# Editing a minibinder against nucleoside 2-deoxyribosyltransferase

The target was nucleoside 2-deoxyribosyltransferase from Herbaspirillum.

Target sequence: MNLPRIYLAGPDVFKRDYPQHKRNARRWCAELGLVALCPGDDEVVGDTRAAVSRGIFEINLALLDSADYVVANLANFRGHEPDSGTVFEIGYAIGRGKKVWGYNTPQHDLLSQIPQGEPGHCRDGMQIEDFGLPRNLMLAHSCELVDGDLSACLLKVARWHANRH

Starting binder sequence: MKEKYINMVLINNVGESVAEAYMVLLKKKIKDSDYSEEELEELKEEAADDYIDEVREVANADDHEEKLEELKEEFDESFEEIIEEVK

Predicted starting complex, target first:
């Protein structure tokens, strides 16, 4: 019996209550016939902080390699862009030929989201993408964008998987 | 050493997720059918073997047989809890 494995990319690992987030995600996946692959965190132990950080990286790549699908939290994280670690994991997954869904995407295009200095430019003077997309075009085209949160996204993944198998 | 430790962490992470998925599936299966005690024991043994096989698909567990035995024991305990719940 092979249940599809879903890597859960996102800044959710930085939540104080990440253990509860993991329990919720595993439960939601299980109820849909999916296996949650949750990014590693403090459970990785090492002699130094550098060893711990490399261990987390290696664990997360191993989880990504074993995943059938990826879901990625595209919410703003520490600014007007998604978590950079999540973006890296999307790129890795796409390079491995894995289908990715993005959730928590902002409702409006980048021009509406990003504070402007001069028209069409952010306050640092850099041009803002103007394609009517809610995220950078690399993310908007690499991910199937889902309206809603993680649980809404997982439902779409489960339905997509069932229609193909 | 580091590879062995990383594999242990992978086994734990994946084992928890696969077990959760199996318990949901098995709970539905037991609720939908009238299994004898002998049939429940056979289902438990088959499901536990499948569970361990799926963990091995994700993580190299060659040097982690003791850990896999611990996972199987925990799986068996969770299965018994499901039986008690659906009684």
């Amino acid at each position: 019996m092979n249940l599809p494995r879903i890597y859960l990319a996102g800044p959710d690992v930085f939540k104080r209550d990440y253990p509860q987030h993991k329990r919720n995600a595993r439960r939601w996946c299980a109820e849909l016939g999916l296996v949650a692959l949750c990014p590693g965190d403090d459970e990785v132990v090492g002699d130094t902080r550098a060893a711990v950080s490399r261990g987390i990286f290696e664990i997360n790549l191993a989880l990504l390699d074993s995943a059938d699908y990826v879901v990625a939290n595209l919410a703003n994280f520490r600014g007007h862009e998604p978590d950079s670690g999540t973006v890296f994991e999307i790129g890795y997954a796409i390079g491995r030929g894995k289908k990715v869904w993005g959730y928590n995407t902002p409702q409006h295009d980048l021009l509406s989201q990003i504070p402007q200095g001069e028209p069409g430019h952010c306050r640092d003077g850099m041009q803002i993408e103007d394609f009517g997309l809610p995220r950078n075009l690399m993310l908007a085209h690499s991910c199937e964008l889902v309206d809603g949160d993680l649980s809404a996204c997982l439902l779409k993944v489960a339905r997509w998987h069932a229609n193909r198998h | 050493m580091k590879e062995k430790y990383i594999n242990m962490v992978l086994i734990n992470n994946v084992g928890e997720s696969v077990a959760e998925a199996y318990m949901v599936l098995l709970k539905k299966k037991i609720k939908d059918s009238d299994y004898s005690e002998e049939e429940l024991e056979e289902l438990k043994e088959e499901a536990a073997d499948d569970y361990i096989d799926e963990v091995r698909e994700v993580a190299n567990a060659d040097d982690h047989e003791e850990k896999l035995e611990e996972l199987k024991e925990e799986f068996d305990e969770s299965f018994e809890e499901i039986i008690e719940e659906v009684k």

All structures and binding effects here were computed, and would need experiments to confirm them.

## L25A+A47L

Per the model, L25A+A47L probably boosted affinity over the starting design. On the binder's first helix, Ala25 kept the contact that Leu25 had made with target Met1. On the second, Leu47 reached Met1 too, where alanine had lacked a steady partner. Binder Lys28 gained a hydrogen bond to the backbone of target Glu31, while binder Tyr5 lost its backbone hydrogen bonds to the target.

Leucine suits methionine's nonpolar side chain, which may explain the gain, but neither edit was tested alone. This mutant became the reference, the best design so far and the base for further edits.

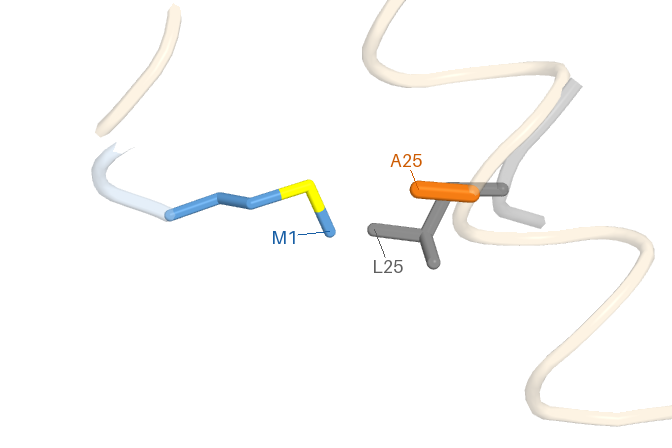
L25A beside target Met1, with the old side chain in gray, the new one in orange and the target in blue. The close-ups each come from a single predicted structure, whose polar contacts are dashed; a bond that most other predictions lack is treated as absent in the text.

## Y22S

In the Y22S mutant, predicted recognition of the target was intact. Binder Tyr22 had rested against target Met1 and hydrogen-bonded to its backbone, whereas the short serine made no lasting contact. Those interactions may have been dispensable, or offset by new ones from binder Tyr5 and Asn13. The reference kept Tyr22.

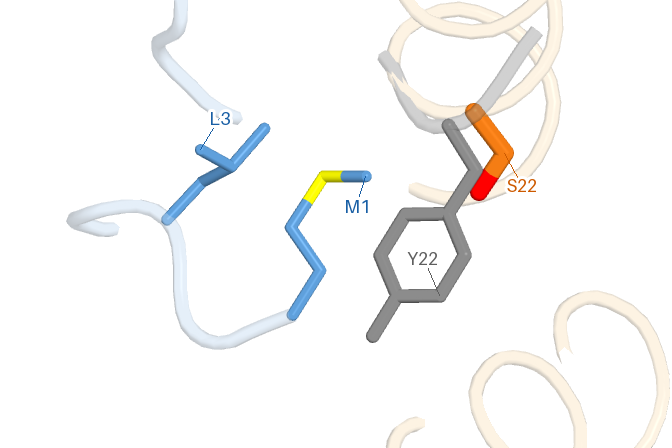
Y22S with target Met1 and Leu3.

## S17D+E37K

The S17D+E37K mutant was predicted to be a weaker binder than the reference. Binder Ser17 had hydrogen-bonded to target Arg26 and the backbone of Ala36. Aspartate instead formed a salt bridge with Arg26 and lay along target residues Ala36 to Cys38. Binder position 37 had no stable contact before or after.

Aspartate cannot donate a hydrogen bond as serine does, and its charge is costly to bury, although E37K could also have contributed. Neither edit was kept.

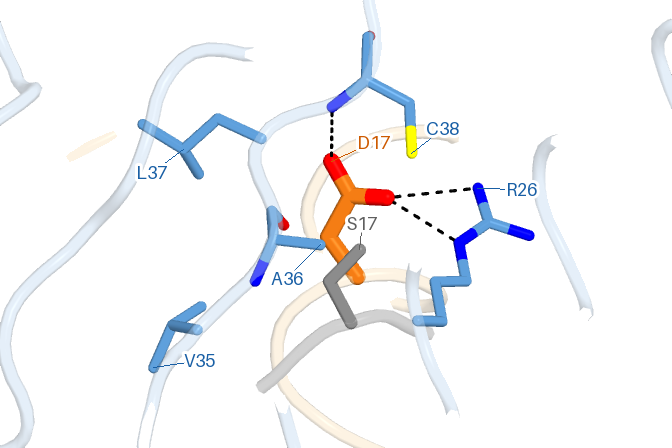
S17D with target Arg26 and Val35 through Cys38.

## E46K

When E46K was modeled, it appeared to enhance binding. Neither glutamate nor lysine at this second-helix position held a steady contact with the target. Elsewhere, binder Tyr5 regained its hydrogen bond to the backbone of target Val45, and binder Asn13 settled against target Glu43 and Leu63 while losing its bond to Arg26. The contacts did not reveal how reversing the charge helped. This mutant became the reference.

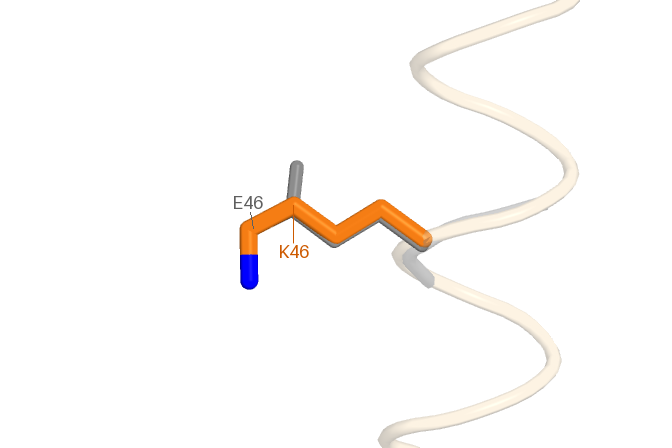
E46K, with no target residue near enough to draw.

## V58I

According to the model, V58I probably lowered affinity sharply. Binder Val58 had sat against target Arg5 and Ser66, but isoleucine held neither, and binder Asn13 lost its contacts with target Glu43 and Leu63. The slightly bulkier side chain may have disturbed how this particular sequence seated on the target. The reference was unchanged.

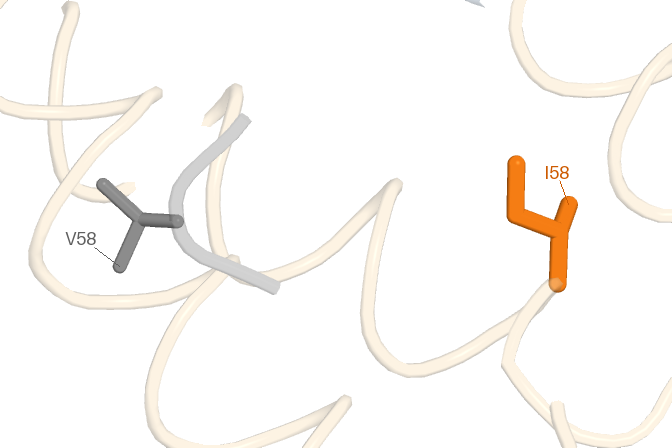
V58I, with the old binder laid onto the new pose and no target residue near enough to draw.

## V18E+E54S

In the V18E+E54S mutant, computed recognition of the target was far poorer. Binder Val18 had grazed target Val35, and glutamate found no steady partner there. Serine at binder position 54 gave up glutamate's salt bridge with target Arg5. The binder also shifted, and its Ile6 came away from target Gly55 and Ile59.

Either a charge at a nonpolar site or the lost ion pair could have been responsible. Both edits were dropped.

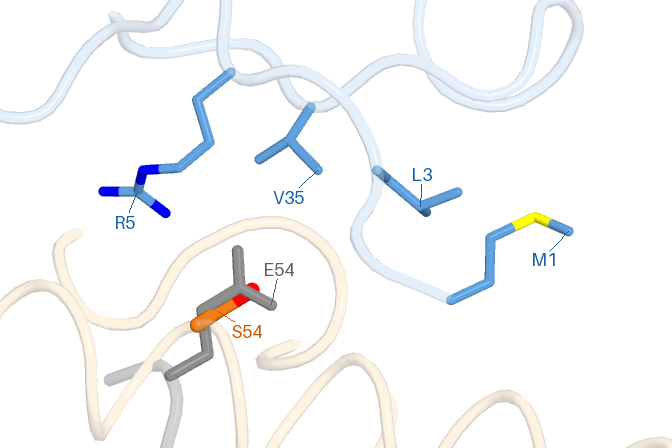
E54S with target Met1, Leu3, Arg5 and Val35.

## N13R+V58I

The N13R+V58I mutant was a weaker predicted binder than the reference. Binder Asn13 had hydrogen-bonded to target Glu43 and the backbone of Cys38, while touching Leu63. The longer arginine bonded instead to the backbone of target Gly40 and Asp42, and binder Ser17 lost its hydrogen bond to target Arg26.

This time binder Ile58 preserved the contacts with target Arg5 and Ser66. That cast suspicion on arginine, though the pair could not settle the question. Neither edit was carried forward.

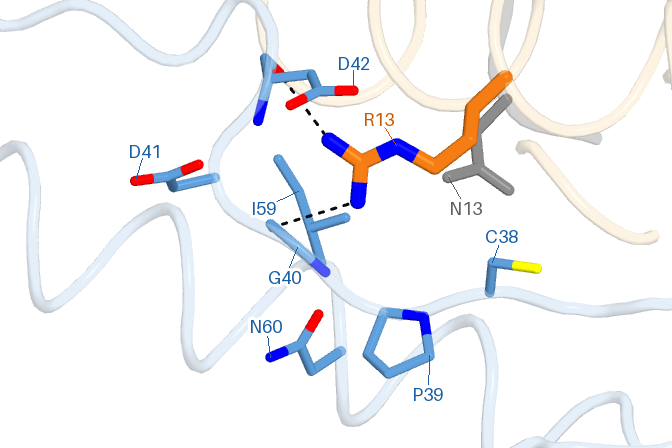
N13R with target Cys38 through Asp42, Ile59 and Asn60.

## N13R

Modeled alone, N13R appeared to impair binding severely. Arginine again traded asparagine's contacts for the backbone of target Gly40 and Asp42. Binder Glu16 no longer leaned on target Arg26, and the hydrogen bond from binder Ser17 to that residue disappeared.

The site seemed to suit a compact amide, able to both donate and accept hydrogen bonds, better than a long cation. Asn13 stayed.

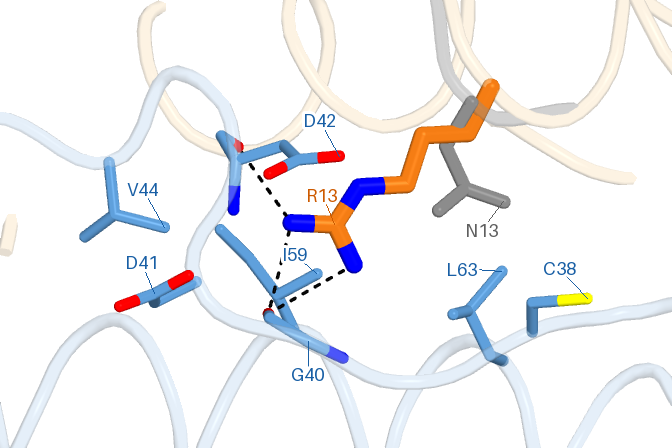
N13R with target residues including Cys38, Gly40, Asp42 and Leu63.

## A25Q+E54S

Per the model, A25Q+E54S probably lowered affinity. Binder Gln25 retained contact with target Met1, reached Gly33 and hydrogen-bonded to the backbone of Ala30. Binder Ser54, however, lost the salt bridge to target Arg5 and made no steady contact in its place.

One plausible reading was that the missing ion pair outweighed glutamine's added contacts. The mutant was set aside.

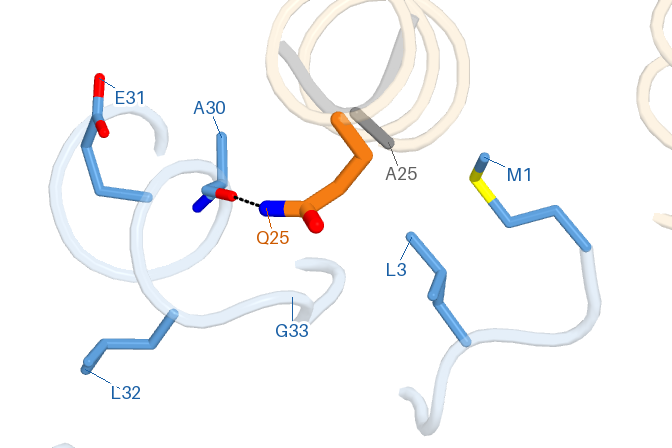
A25Q with target Met1, Leu3 and Ala30 through Gly33.

## V18E

With V18E alone, predicted recognition was much poorer. Where valine had only brushed target Val35, glutamate pressed against it and formed a salt bridge with target Arg5. Meanwhile, binder Val9 and Asn13 lost their hold on target Glu43.

The new salt bridge may not have repaid those losses or the cost of stripping water from a carboxylate beside a nonpolar residue. The reference kept Val18.

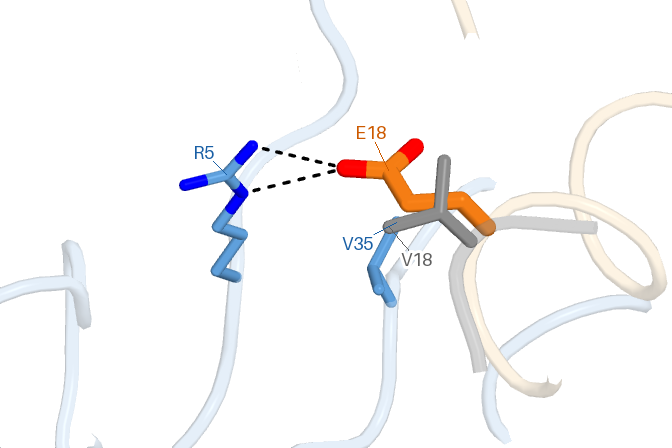
V18E with target Arg5 and Val35.

## V9L+N13R

The V9L+N13R mutant was computed to be a far weaker binder than the reference. Binder Leu9 touched target Glu43 and Ile59, just as valine had. Binder Arg13 lay against target Ile59 and Leu63, but its hydrogen bonds again went to the backbone of Gly40 and Asp42, and contacts with target Arg26 again suffered.

Since N13R alone had done similar harm, it was the likelier cause. Neither edit was retained.

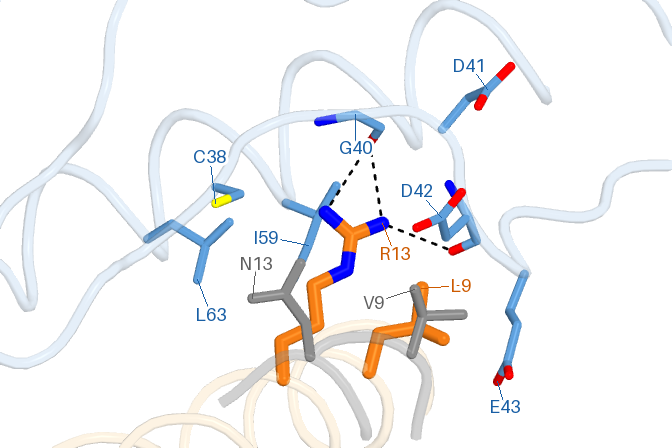
V9L+N13R with target residues including Gly40, Asp42, Glu43, Ile59 and Leu63.

## Y5E+E54S

In the model, Y5E+E54S appeared to impair binding greatly. Binder Tyr5 had lain against target Val45 and hydrogen-bonded to its backbone, and glutamate did neither. Binder Ser54 only skimmed target Asn2, leaving the salt bridge to Arg5 broken.

Glutamate was probably a poor substitute for an aromatic ring beside a loop of acidic and nonpolar residues, but the effects of the two edits could not be separated. The reference stood.

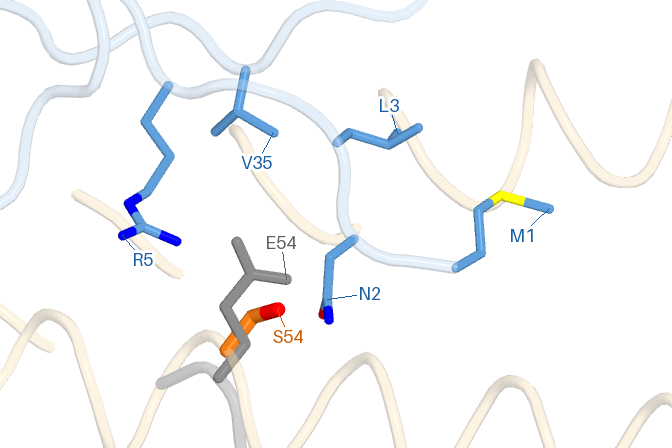
E54S with target Met1, Asn2, Leu3, Arg5 and Val35.

## V9L

Per the model, V9L probably did not alter affinity. Leucine kept valine's contacts with target Glu43 and Ile59 and added Val44, while binder Ile6 lost touch with target Ile59. The position seemed to tolerate a larger aliphatic side chain without profiting from it, which further implicated arginine in V9L+N13R. Val9 remained.

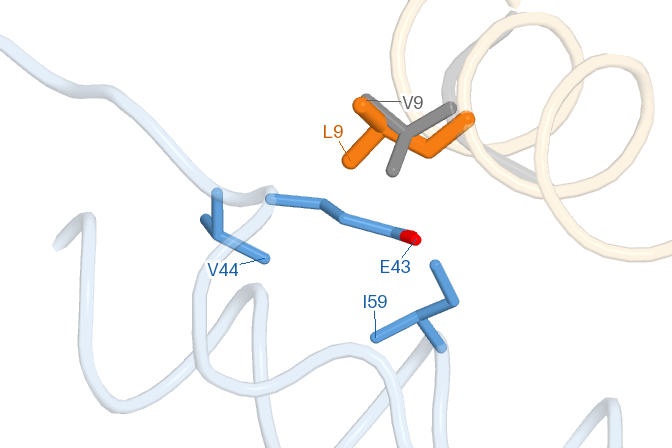
V9L with target Glu43, Val44 and Ile59.

## A25Q+V58I

In the A25Q+V58I mutant, predicted recognition of the target was better. Binder Gln25 again went beyond alanine's contact with target Met1, reaching Gly33 and hydrogen-bonding to the backbone of Ala30. Binder Ile58 stayed against target Arg5 and Ser66, and binder Glu54, present this time, added close contact with Arg5.

Glutamine's reach and amide group offered a plausible source of the gain, since V58I alone had been very harmful. A25Q was never tested singly, however, so the edits may have depended on each other. Both entered the reference.

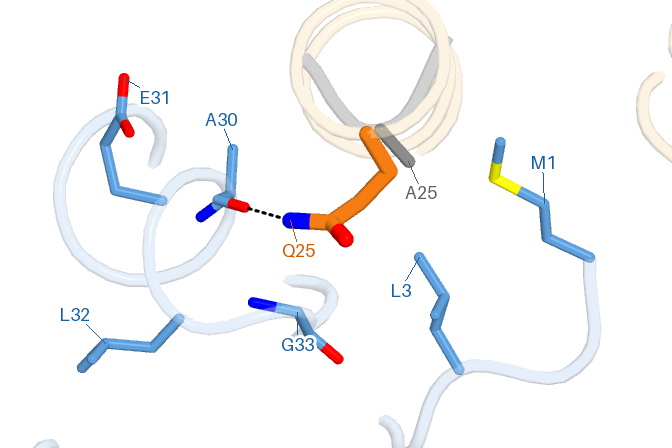
A25Q with target residues including Met1, Ala30 and Gly33.

## A59V

The A59V mutant was predicted to be a much weaker binder than the new reference. Neither alanine nor valine at binder position 59 steadily touched the target, yet binder Asn13 lost its hydrogen bonds to target Arg26 and Glu43.

Direct contacts did not explain this. Valine is bulkier and less suited to a helix than alanine, so it may have disturbed the binder's own fold. Ala59 was kept.

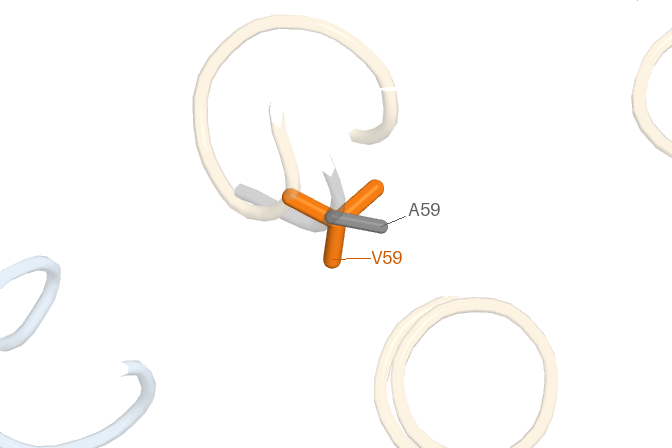
A59V, with no target residue near enough to draw.

## N13R+V18E

When N13R+V18E was modeled, it appeared to impair binding severely. Binder Arg13 exchanged asparagine's hydrogen bonds to target Arg26, Cys38 and Glu43 for a salt bridge with Asp42. Binder Glu18 sat more firmly against target Val35 than valine had, but binder Tyr5, Ile6 and Val9 all lost contacts.

Each edit had been damaging alone, and combining them brought no rescue. Both were discarded.

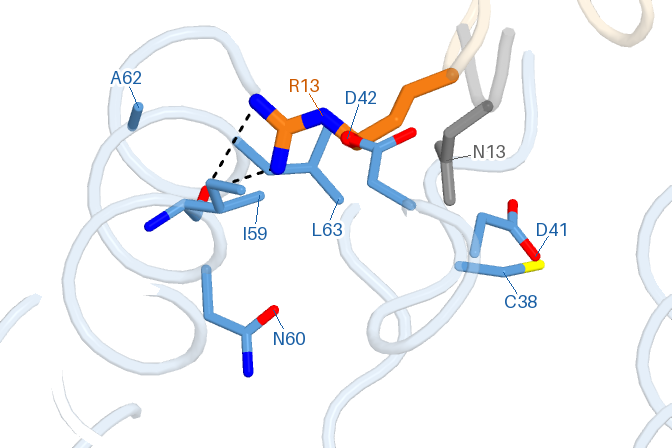
N13R with target residues including Cys38, Asp42, Ile59 and Leu63.

## The final design: L25Q+E46K+A47L+V58I

The best design was the reference established by A25Q+V58I, which also carried A47L and E46K. It was predicted to bind far better than the starting design, and its interface was modeled with confidence.

Final binder sequence: MKEKYINMVLINNVGESVAEAYMVQLKKKIKDSDYSEEELEELKEKLADDYIDEVREIANADDHEEKLEELKEEFDESFEEIIEEVK

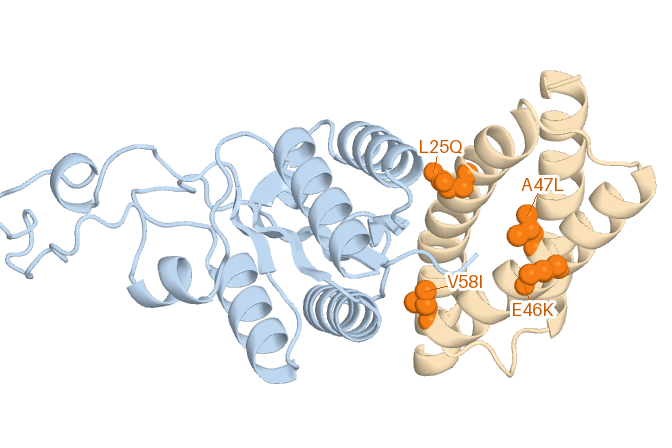
The final complex, with the target in pale blue, the binder in pale orange and the side chains changed from the start as orange spheres.

## What this target wanted from a binder

On the binder's first helix, the predictions favored a nonpolar stretch followed by compact polar residues. Aromatic Tyr5 met target Val45, while aliphatic Ile6, Val9 and Leu10 gathered around target Ile59, with leucine equally acceptable at position 9. The small amide of binder Asn13 linked target Cys38 and Glu43, and binder Glu16 and Ser17 offered an acid and a hydroxyl to target Arg26.

Farther along, the favored design used Gln25 to reach the backbone of target Ala30, Lys28 to pair with target Glu31, and Leu47 to cover target Met1. Binder Tyr22 also touched Met1 but was replaceable by serine. Acidic Glu54 and Glu57 and aliphatic Ile58 on the binder surrounded target Arg5. Away from direct contact, the predictions preferred lysine to glutamate at binder position 46 and alanine to valine at 59.

The predictions argued most clearly against N13R, V18E and A59V, and against V58I without Gln25. S17D, E37K, Y5E and E54S appeared only in unfavorable pairs, so the case against each was less certain. New salt bridges at binder positions 13, 17 and 18 all came with weaker predicted binding, and the favored mutants all retained Asn13, Ser17 and Val18.